Client: The site I'm interested in has a tryptophan on a helix, along with leucines and lysines on strands. The target is a Type I restriction enzyme R protein N-terminal domain-containing protein from Cytophagales.

Target sequence: MMQPIADLTLQFPPYDYKLKKKDGKLYIFDSIAKKYRLLSPEEWVRQHCLQYITNHLQYPSGMIQIEGGIIVNQLQRRSDIQIFAKDGTVFMVIECKAPHVKLTEITWQQISQYQKQINSKYLVLTNGLETKLLEIDLLHQKTNTLTHFPIYS

Starting nanobody: QVQLVESGGGLVQAGGSLRLSCAVSGRTENILSMGWFRQAPGKEREFVATIFVWAGLRLYADSVKGRFTISRDTAKNMVFLQMNSLKIEDTALYYCAVNSEDEDLNIEDDDDYDYWGQGTQVTVSS

In silico complex, binder last:
């Protein structure tokens, strides 16, 4: 199979991102945290996703937090986007992956373990090329797949 | 696991143009960036250009910005360096390089690239 080495176009719209080079490494500006973060494939996806939900979907930036990570099955911490509802509960968690990471390997068992740590109404998994949007129904131990991001509420 | 073969070097007059090619083969599915370095006689190998596969982001050394263009052909697993407005100081052995492991690449540090070609000579005459 031929490698897809053409320019990758993410599902999220392009925007006027800010880059900074320091000692040969690249950093991308995070407008929520007001700081530059070390650029990586995952961070590229995360910053595009943040821009999309705030500027296109009007999710309130004041309700968005980027965590240092969530421990899943004793794996290393990951940086996730958490969006809080006005009542302080977690409205949505977005887990961002590098574009080359396939999303097809996430099971309900992994989702349920994730939810034990953070109980959110929505769970989103994205590598910037594919996005899985799930509404969580813990009472019936299932998820409902969405085709687009829900309206913030 | 990855093999790189450069071509397209040669002798060219100052102000001229030359296009370098790099054929990339082997296990290419995990490549994160592809780039070009060069080494002039008596100097250390220096960064020229790189492209981040996962973003399509192209970066250039200040000395070549505006004159050189890095590009790819996904169908043939090739990377190119189009060199325009060549100067005598562009004379060097040009290497194609690939990074398949370092997500936090130092684009200017040749130690961060894990596969290298043998190089192709570019000589710019007055």
């Amino acid at each position: 199979m031929m490698q897809p080495i053409a320019d990758l176009t993410l599902q999220f719209p392009p925007y006027d991102y800010k880059l900074k080079k320091k000692d040969g490494k690249l950093y991308i500006f995070d407008s929520i945290a007001k700081k530059y973060r070390l650029l990586s494939p995952e961070e590229w996806v995360r910053q595009h996703c943040l821009q999309y939900i705030t500027n296109h979907l009007q999710y309130p930036s004041g309700m968005i937090q980027i965590e240092g990570g969530i421990i899943v099955n004793q794996l290393q911490r990951r940086s996730d986007i958490q969006i809080f509802a006005k009542d302080g509960t977690v409205f949505m968690v977005i887990e961002c992956k590098a574009p080359h990471v396939k999303l097809t390997e996430i099971t309900w068992q992994q989702i349920s373990q994730y939810q034990k740590q953070i109980n959110s109404k929505y769970l989103v998994l994205t590598n910037g090329l594919e996005t899985k949007l799930l509404e969580i129904d813990l009472l019936h131990q299932k998820t409902n797949t969405l085709t687009h991001f829900p309206i913030y509420s | 696991q990855v093999q790189l073969v450069e071509s397209g070097g040669g002798l060219v007059q100052a102000g001229g143009s030359l296009r370098l090619s790099c054929a990339v083969s082997g296990r290419t599915e995990n490549i994160l960036s592809m780039g070009w370095f060069r080494q002039a006689p008596g100097k250390e190998r220096e960064f020229v250009a790189t492209i981040f596969v996962w973003a399509g982001l192209r970066l250039y050394a200040d000395s070549v910005k505006g004159r050189f263009t890095i590009s790819r052909d996904t169908a043939k697993n090739m990377v190119f360096l189009q060199m325009n407005s060549l100067k005598i100081e562009d004379t060097a052995l040009y290497y194609c390089a690939v990074n398949s492991e370092d997500e936090d690449l130092n684009i200017e540090d040749d130690d961060d690239y894990d596969y290298w070609g043998q190089g192709t000579q570019v000589t710019v005459s007055s």

How do they meet?

Consultant: The structures are models, and every change in binding is a prediction, not a measurement. Numbering runs sequentially along each chain, with no antibody scheme. In the binder's CDR2 loop, W54 and A55 rest against that tryptophan, target W44, while F52 and L59 meet target L26 and L57 meets target L19. The binder's CDR3 loop lies along target K21, D23, G24 and K25, and also reaches target L38 and P41.

Client: What happens with T28Y, G56Y, N106W and E108T in the binder?

Consultant: This variant ranks far lower than the start, which remains the parent, the design to build on. In the parent's CDR3, N106 hydrogen-bonds to the backbone of target D23, and E108 forms a salt bridge with target K21. Bulky tryptophan and uncharged threonine probably cannot do those jobs, but the variant has no reliable pose to inspect.

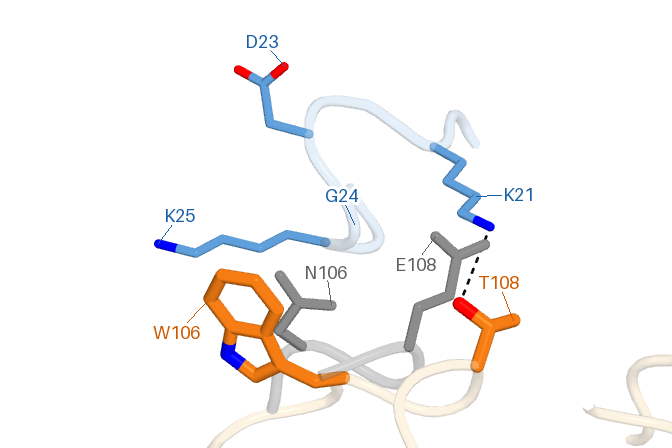
N106W and E108T near target K21, D23, G24 and K25, with old side chains gray, new ones orange and target residues blue. The close-ups each come from a single predicted structure, whose polar contacts are dashed; the discussion ignores those that don't recur across predictions.

Client: How about L32S in CDR1 with L57F in CDR2?

Consultant: That gives a poorer predicted binder. Phenylalanine extends position 57's reach from target L19 to L26, L39 and W44 as well. However, serine loses a faint touch on target H100, and binder E103 leaves target P41. Extra contact in one place need not improve the whole.

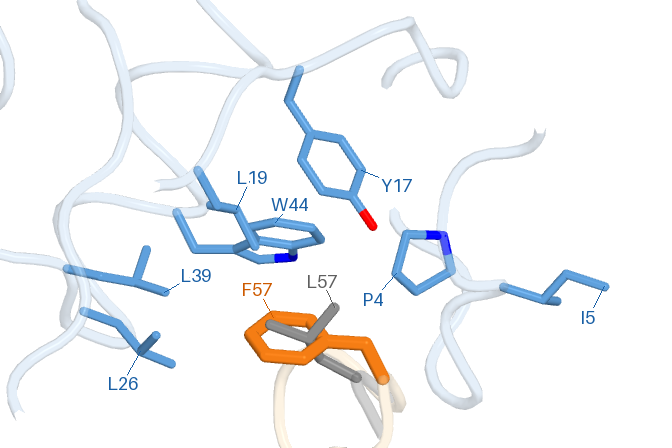
L57F among target L19, L26, L39 and W44.

Client: And W54K, A55N, D104E and N106F?

Consultant: The variant ranks far lower and cannot be placed with confidence. The parent's W54 spreads its ring across target L39, S40, P41 and W44, with A55 alongside. Lysine and asparagine plausibly suit that largely nonpolar patch badly, though the CDR3 replacements may contribute.

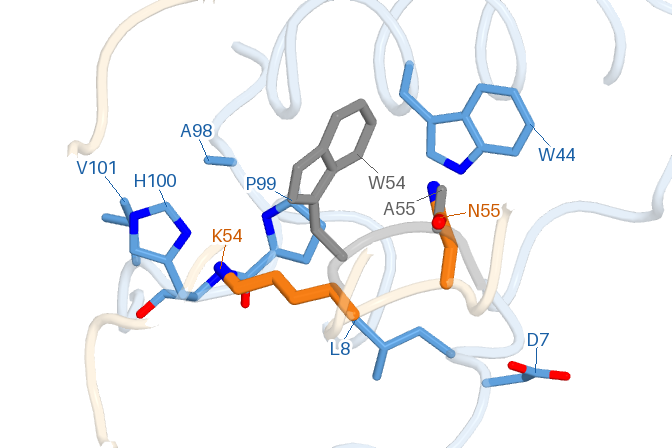
W54K and A55N, with the variant laid onto the parent's pose, near target D7, L8, W44 and H100.

Client: What do S100T and D104N do in CDR3?

Consultant: They make a better predicted binder, which becomes the parent. Binder N104 still leans on target L38 and adds a hydrogen bond to the backbone of target L39. An amide can donate such a bond where charged aspartate cannot, a possible reason for the gain. Position 100 has no lasting contact either way, but its effect isn't isolated.

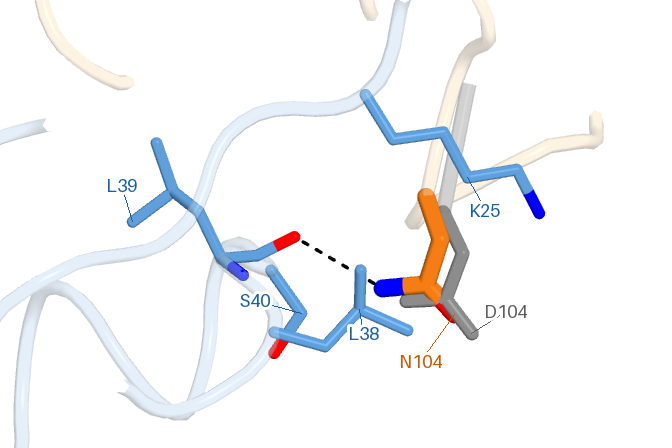
D104N beside target L38, L39 and S40.

Client: What about I31A, L59H, E103Q and E108Y?

Consultant: This one ranks lower. Binder Q103 meets target P41 just as glutamate does, and position 31 stays out of contact. Binder H59 and Y108 both hydrogen-bond to target K21, but the salt bridge to that lysine goes, as does position 59's contact with target L26. Those losses may outweigh the gains, even with a new salt bridge between binder R72 and target D7.

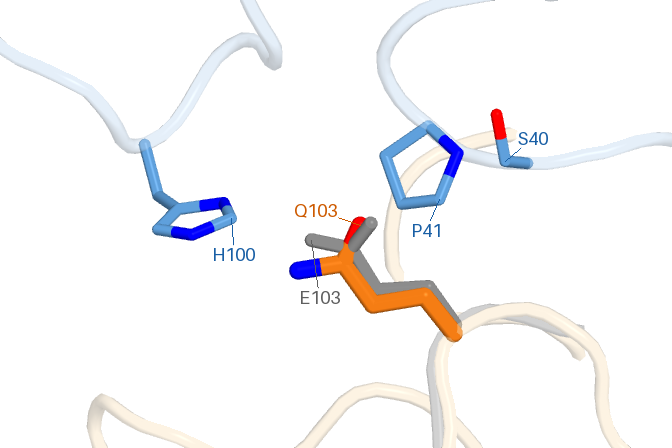
E103Q near target S40, P41 and H100.

Client: Suppose CDR2 takes A55V and L57M.

Consultant: The result is a far poorer predicted binder, with no dependable pose. In the parent, both residues touch target W44, and L57 also meets target Y17 and L19. Both replacements remain hydrophobic, so shape is the likelier problem: branched valine may not fit where alanine does.

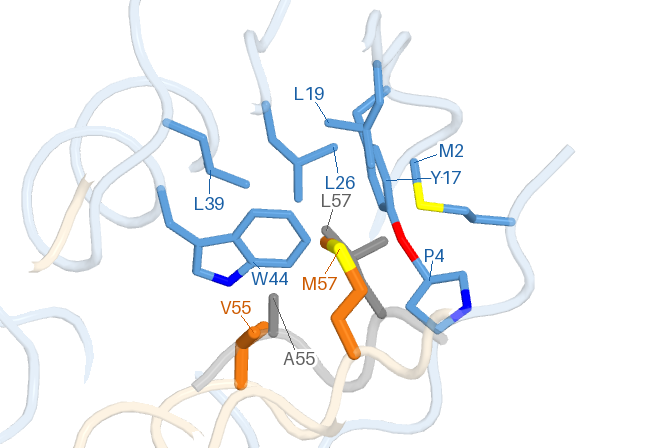
L57M and A55V near target Y17, L19 and W44.

Client: And M34E with L57K?

Consultant: It ranks far lower, and the binder shifts on the target. Lysine keeps contact with target L19 but loses Y17 and W44, perhaps because a charge is costly among these hydrophobic groups. Binder position 34 has no stable contact before or after; it usually points into a nanobody's core, where glutamate could disturb CDR1.

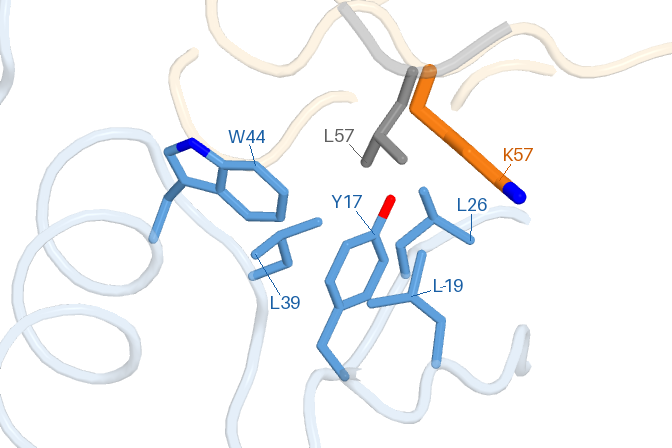
L57K with target Y17, L19, L26 and W44.

Client: How do D102E and I107F fare in CDR3?

Consultant: The pair ranks higher and is carried forward. Binder F107 keeps the backbone hydrogen bond to target G24 and now lies against target K21, G24, K25 and L26; a ring can suit lysine's hydrocarbon stem as well as leucine. The longer E102 reaches target H100. Either could explain the gain.

Elsewhere, binder L32 settles against target H100, L105 meets target L38, and W54's backbone hydrogen-bonds to target W44. Binder E103 loses target P41, and N104 loses target L38 and L39.

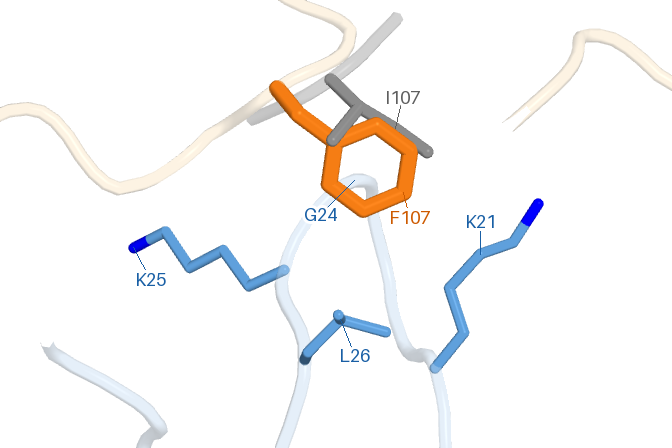
I107F beside target K21, G24, K25 and L26.

Client: What comes of F52A, L105V, N106L and E108D?

Consultant: A far poorer predicted binder. The smaller A52 and V105 lose target L26 and L38, respectively. Binder L106 drops the hydrogen bond to target D23, and F107 comes away from target K21 and G24. Binder D108 retains the salt bridge, which apparently cannot make up for the rest.

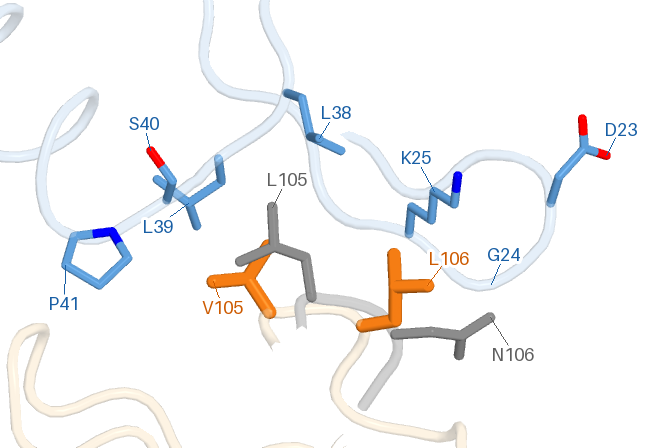
L105V and N106L near target D23, K25, L38 and S40.

Client: And F52L, G56N, L57I and D109N?

Consultant: This variant ranks higher and takes over as parent. Binder position 57 trades target L19 for W44, so isoleucine may fit that ring well. Binder L52 only grazes target L26, less than phenylalanine does, and neither new asparagine makes a lasting contact. The contacts don't clearly explain the gain.

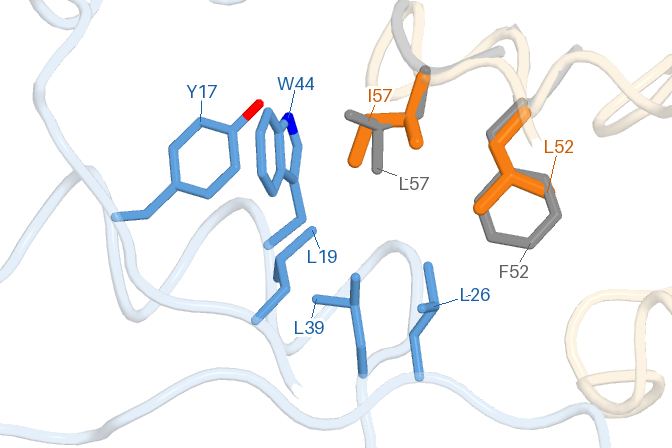
L57I and F52L among target L19, L26 and W44.

Client: What about W54L with L105F?

Consultant: It ranks far lower, and its placement is uncertain. The parent's W54 spans target L8, L39, S40, P41 and W44, while L105 meets target L38 and S40. Leucine is probably too small to replace the tryptophan, although L105F may also cost something.

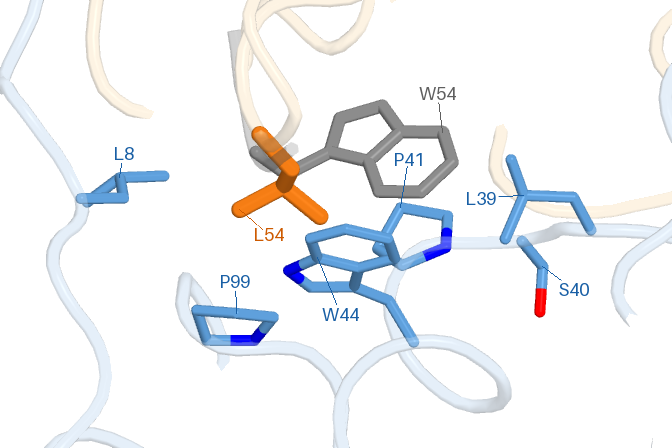
W54L among target L8, L39, S40, P41 and W44.

Client: How does L52M do with L105D, N106Q and E108H?

Consultant: Together they give a far poorer predicted binder. New contacts do appear: binder M52 meets target L26, D105 pairs with target K25, and Q106 and H108 hydrogen-bond to the target's backbone. But CDR3 gives up its original bonds to target K21, D23 and G24, plus the leucine contact with target L38 and S40. The parent's arrangement seems worth more than the substitutes.

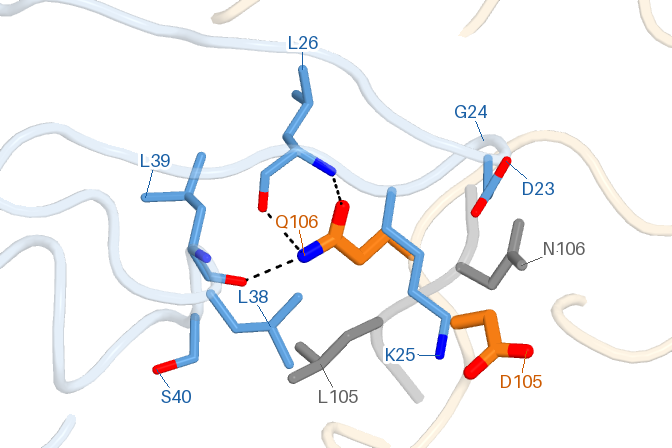
N106Q and L105D near target D23, K25, L26, L38 and L39.

Client: And L59W with L105F?

Consultant: That ranks lower. Binder W59 keeps target L26 and adds K21, but F105 leaves target L38 and S40 and merely brushes G24 and K25. The rigid ring may not fit the leucine's place. Binder framework residue N77 also loses target I5.

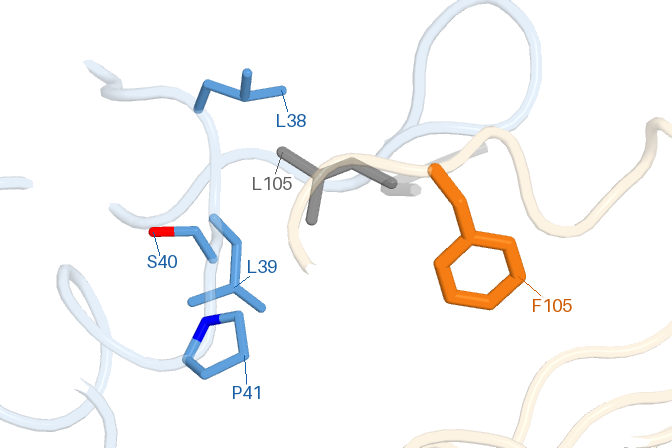
L105F with target L38, L39, S40 and P41.

Client: What if CDR2 gets W54I and A55R?

Consultant: The variant ranks far lower, with no trustworthy pose. Both of the parent's residues rest on target W44. Isoleucine offers much less surface than tryptophan, and long, charged arginine probably crowds the space that alanine fills.

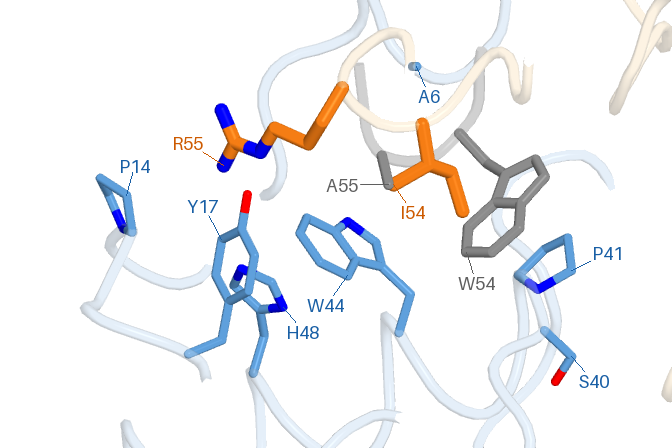
W54I and A55R near target Y17, S40, P41 and W44.

Client: How about N30Y in CDR1 with L52G in CDR2?

Consultant: It is a far poorer predicted binder. The two positions lose light contacts with target H100 and L26, respectively, and binder E102 also leaves H100, while contacts appear with target I5 and L19. That hardly explains so large a drop. Glycine might loosen CDR2.

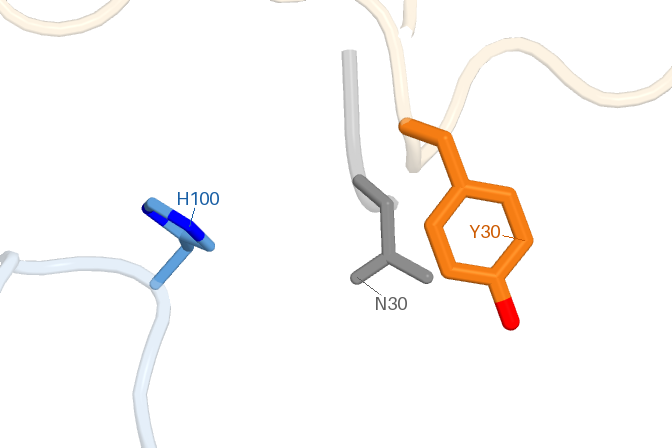
N30Y near target H100.

Client: And G26S, V53I, A55W and L105Q?

Consultant: This ranks far lower, and the pose moves. Binder W55 now covers target L39, S40, P41 and W44, the patch that W54 occupies in the parent, and W54 gains contact with target I5. Binder position 53 loses target L8, Q105 loses target S40, and CDR1 loses contacts with target Q3, I5 and H100. The extra bulk at 55 may be displacing the binder.

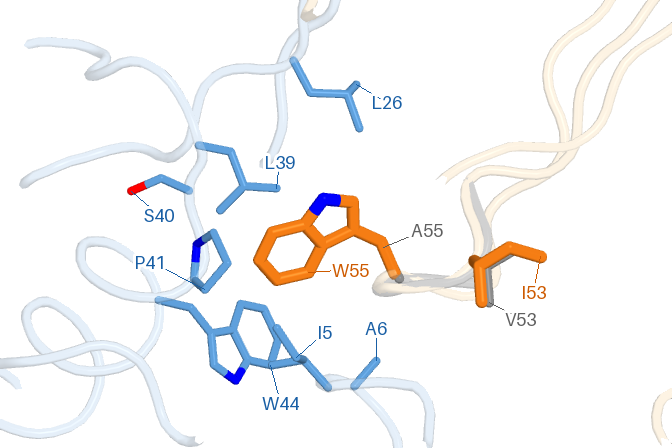
A55W and V53I, with the parent laid onto the new pose, near target I5, L39, P41 and W44.

Client: What about I57N, E102Q, N106Q and E108V?

Consultant: The variant is a far poorer predicted binder. Polar N57 leaves target W44, Q106 loses the hydrogen bond to target D23, and V108 cannot form a salt bridge with target K21. Binder Q102 removes a negative charge near target E42 but also loses target H100, so any relief from repulsion seems outweighed.

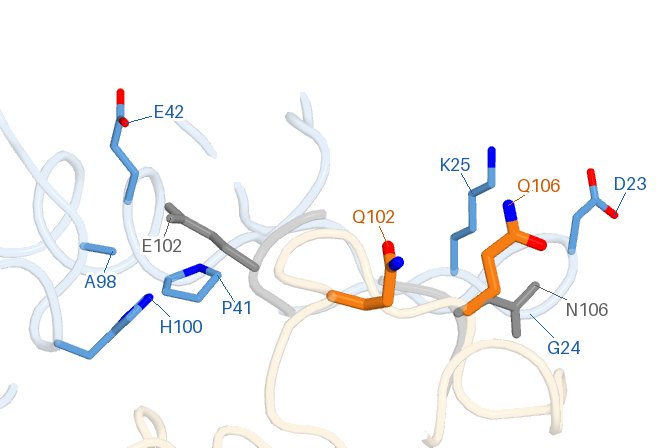
N106Q and E102Q near target D23, K25, E42 and H100.

Client: Which design comes out best overall?

Consultant: The one carrying F52L, G56N, L57I, S100T, D102E, D104N, I107F and D109N. It ranks far higher than the start, and its interface is predicted with confidence.

Final sequence: QVQLVESGGGLVQAGGSLRLSCAVSGRTENILSMGWFRQAPGKEREFVATILVWANIRLYADSVKGRFTISRDTAKNMVFLQMNSLKIEDTALYYCAVNTEEENLNFENDDDYDYWGQGTQVTVSS

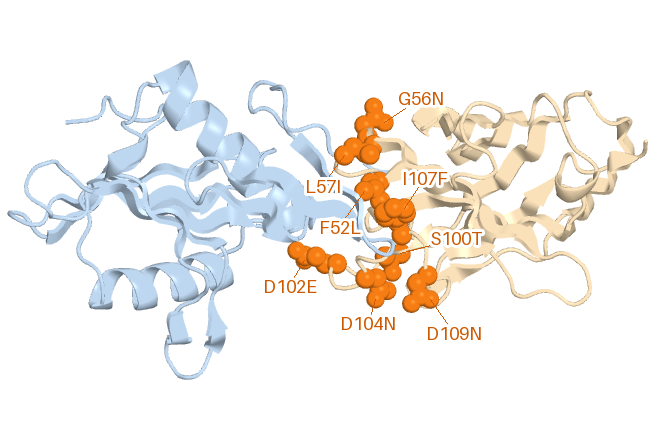
The whole final complex, with the target pale blue, the binder pale orange and side chains that differ from the start as orange spheres.

Client: So what does this target want from a binder?

Consultant: The replacements come in groups, so individual preferences are inferences. Around target W44, the predictions favor a broad aromatic ring at binder position 54, small alanine at 55 and an aliphatic residue such as isoleucine at 57. Binder L59 covers target L26, with L52 nearby. Binder T28, M34, V53 and N77 hold the target's N-terminal stretch, while L32 and E102 meet target H100.

In CDR3, they favor leucine at 105 against target L38 and S40, asparagine at 106 bonding to the backbone of target D23, phenylalanine at 107 across target K21 and G24 to L26, and glutamate at 108 paired with target K21.

They disfavor shrinking binder W54, enlarging A55, putting polar or charged groups at 57, cutting 52 down to alanine or glycine, and trading away CDR3's bonds to target K21, D23 and G24, even when new contacts appear in exchange.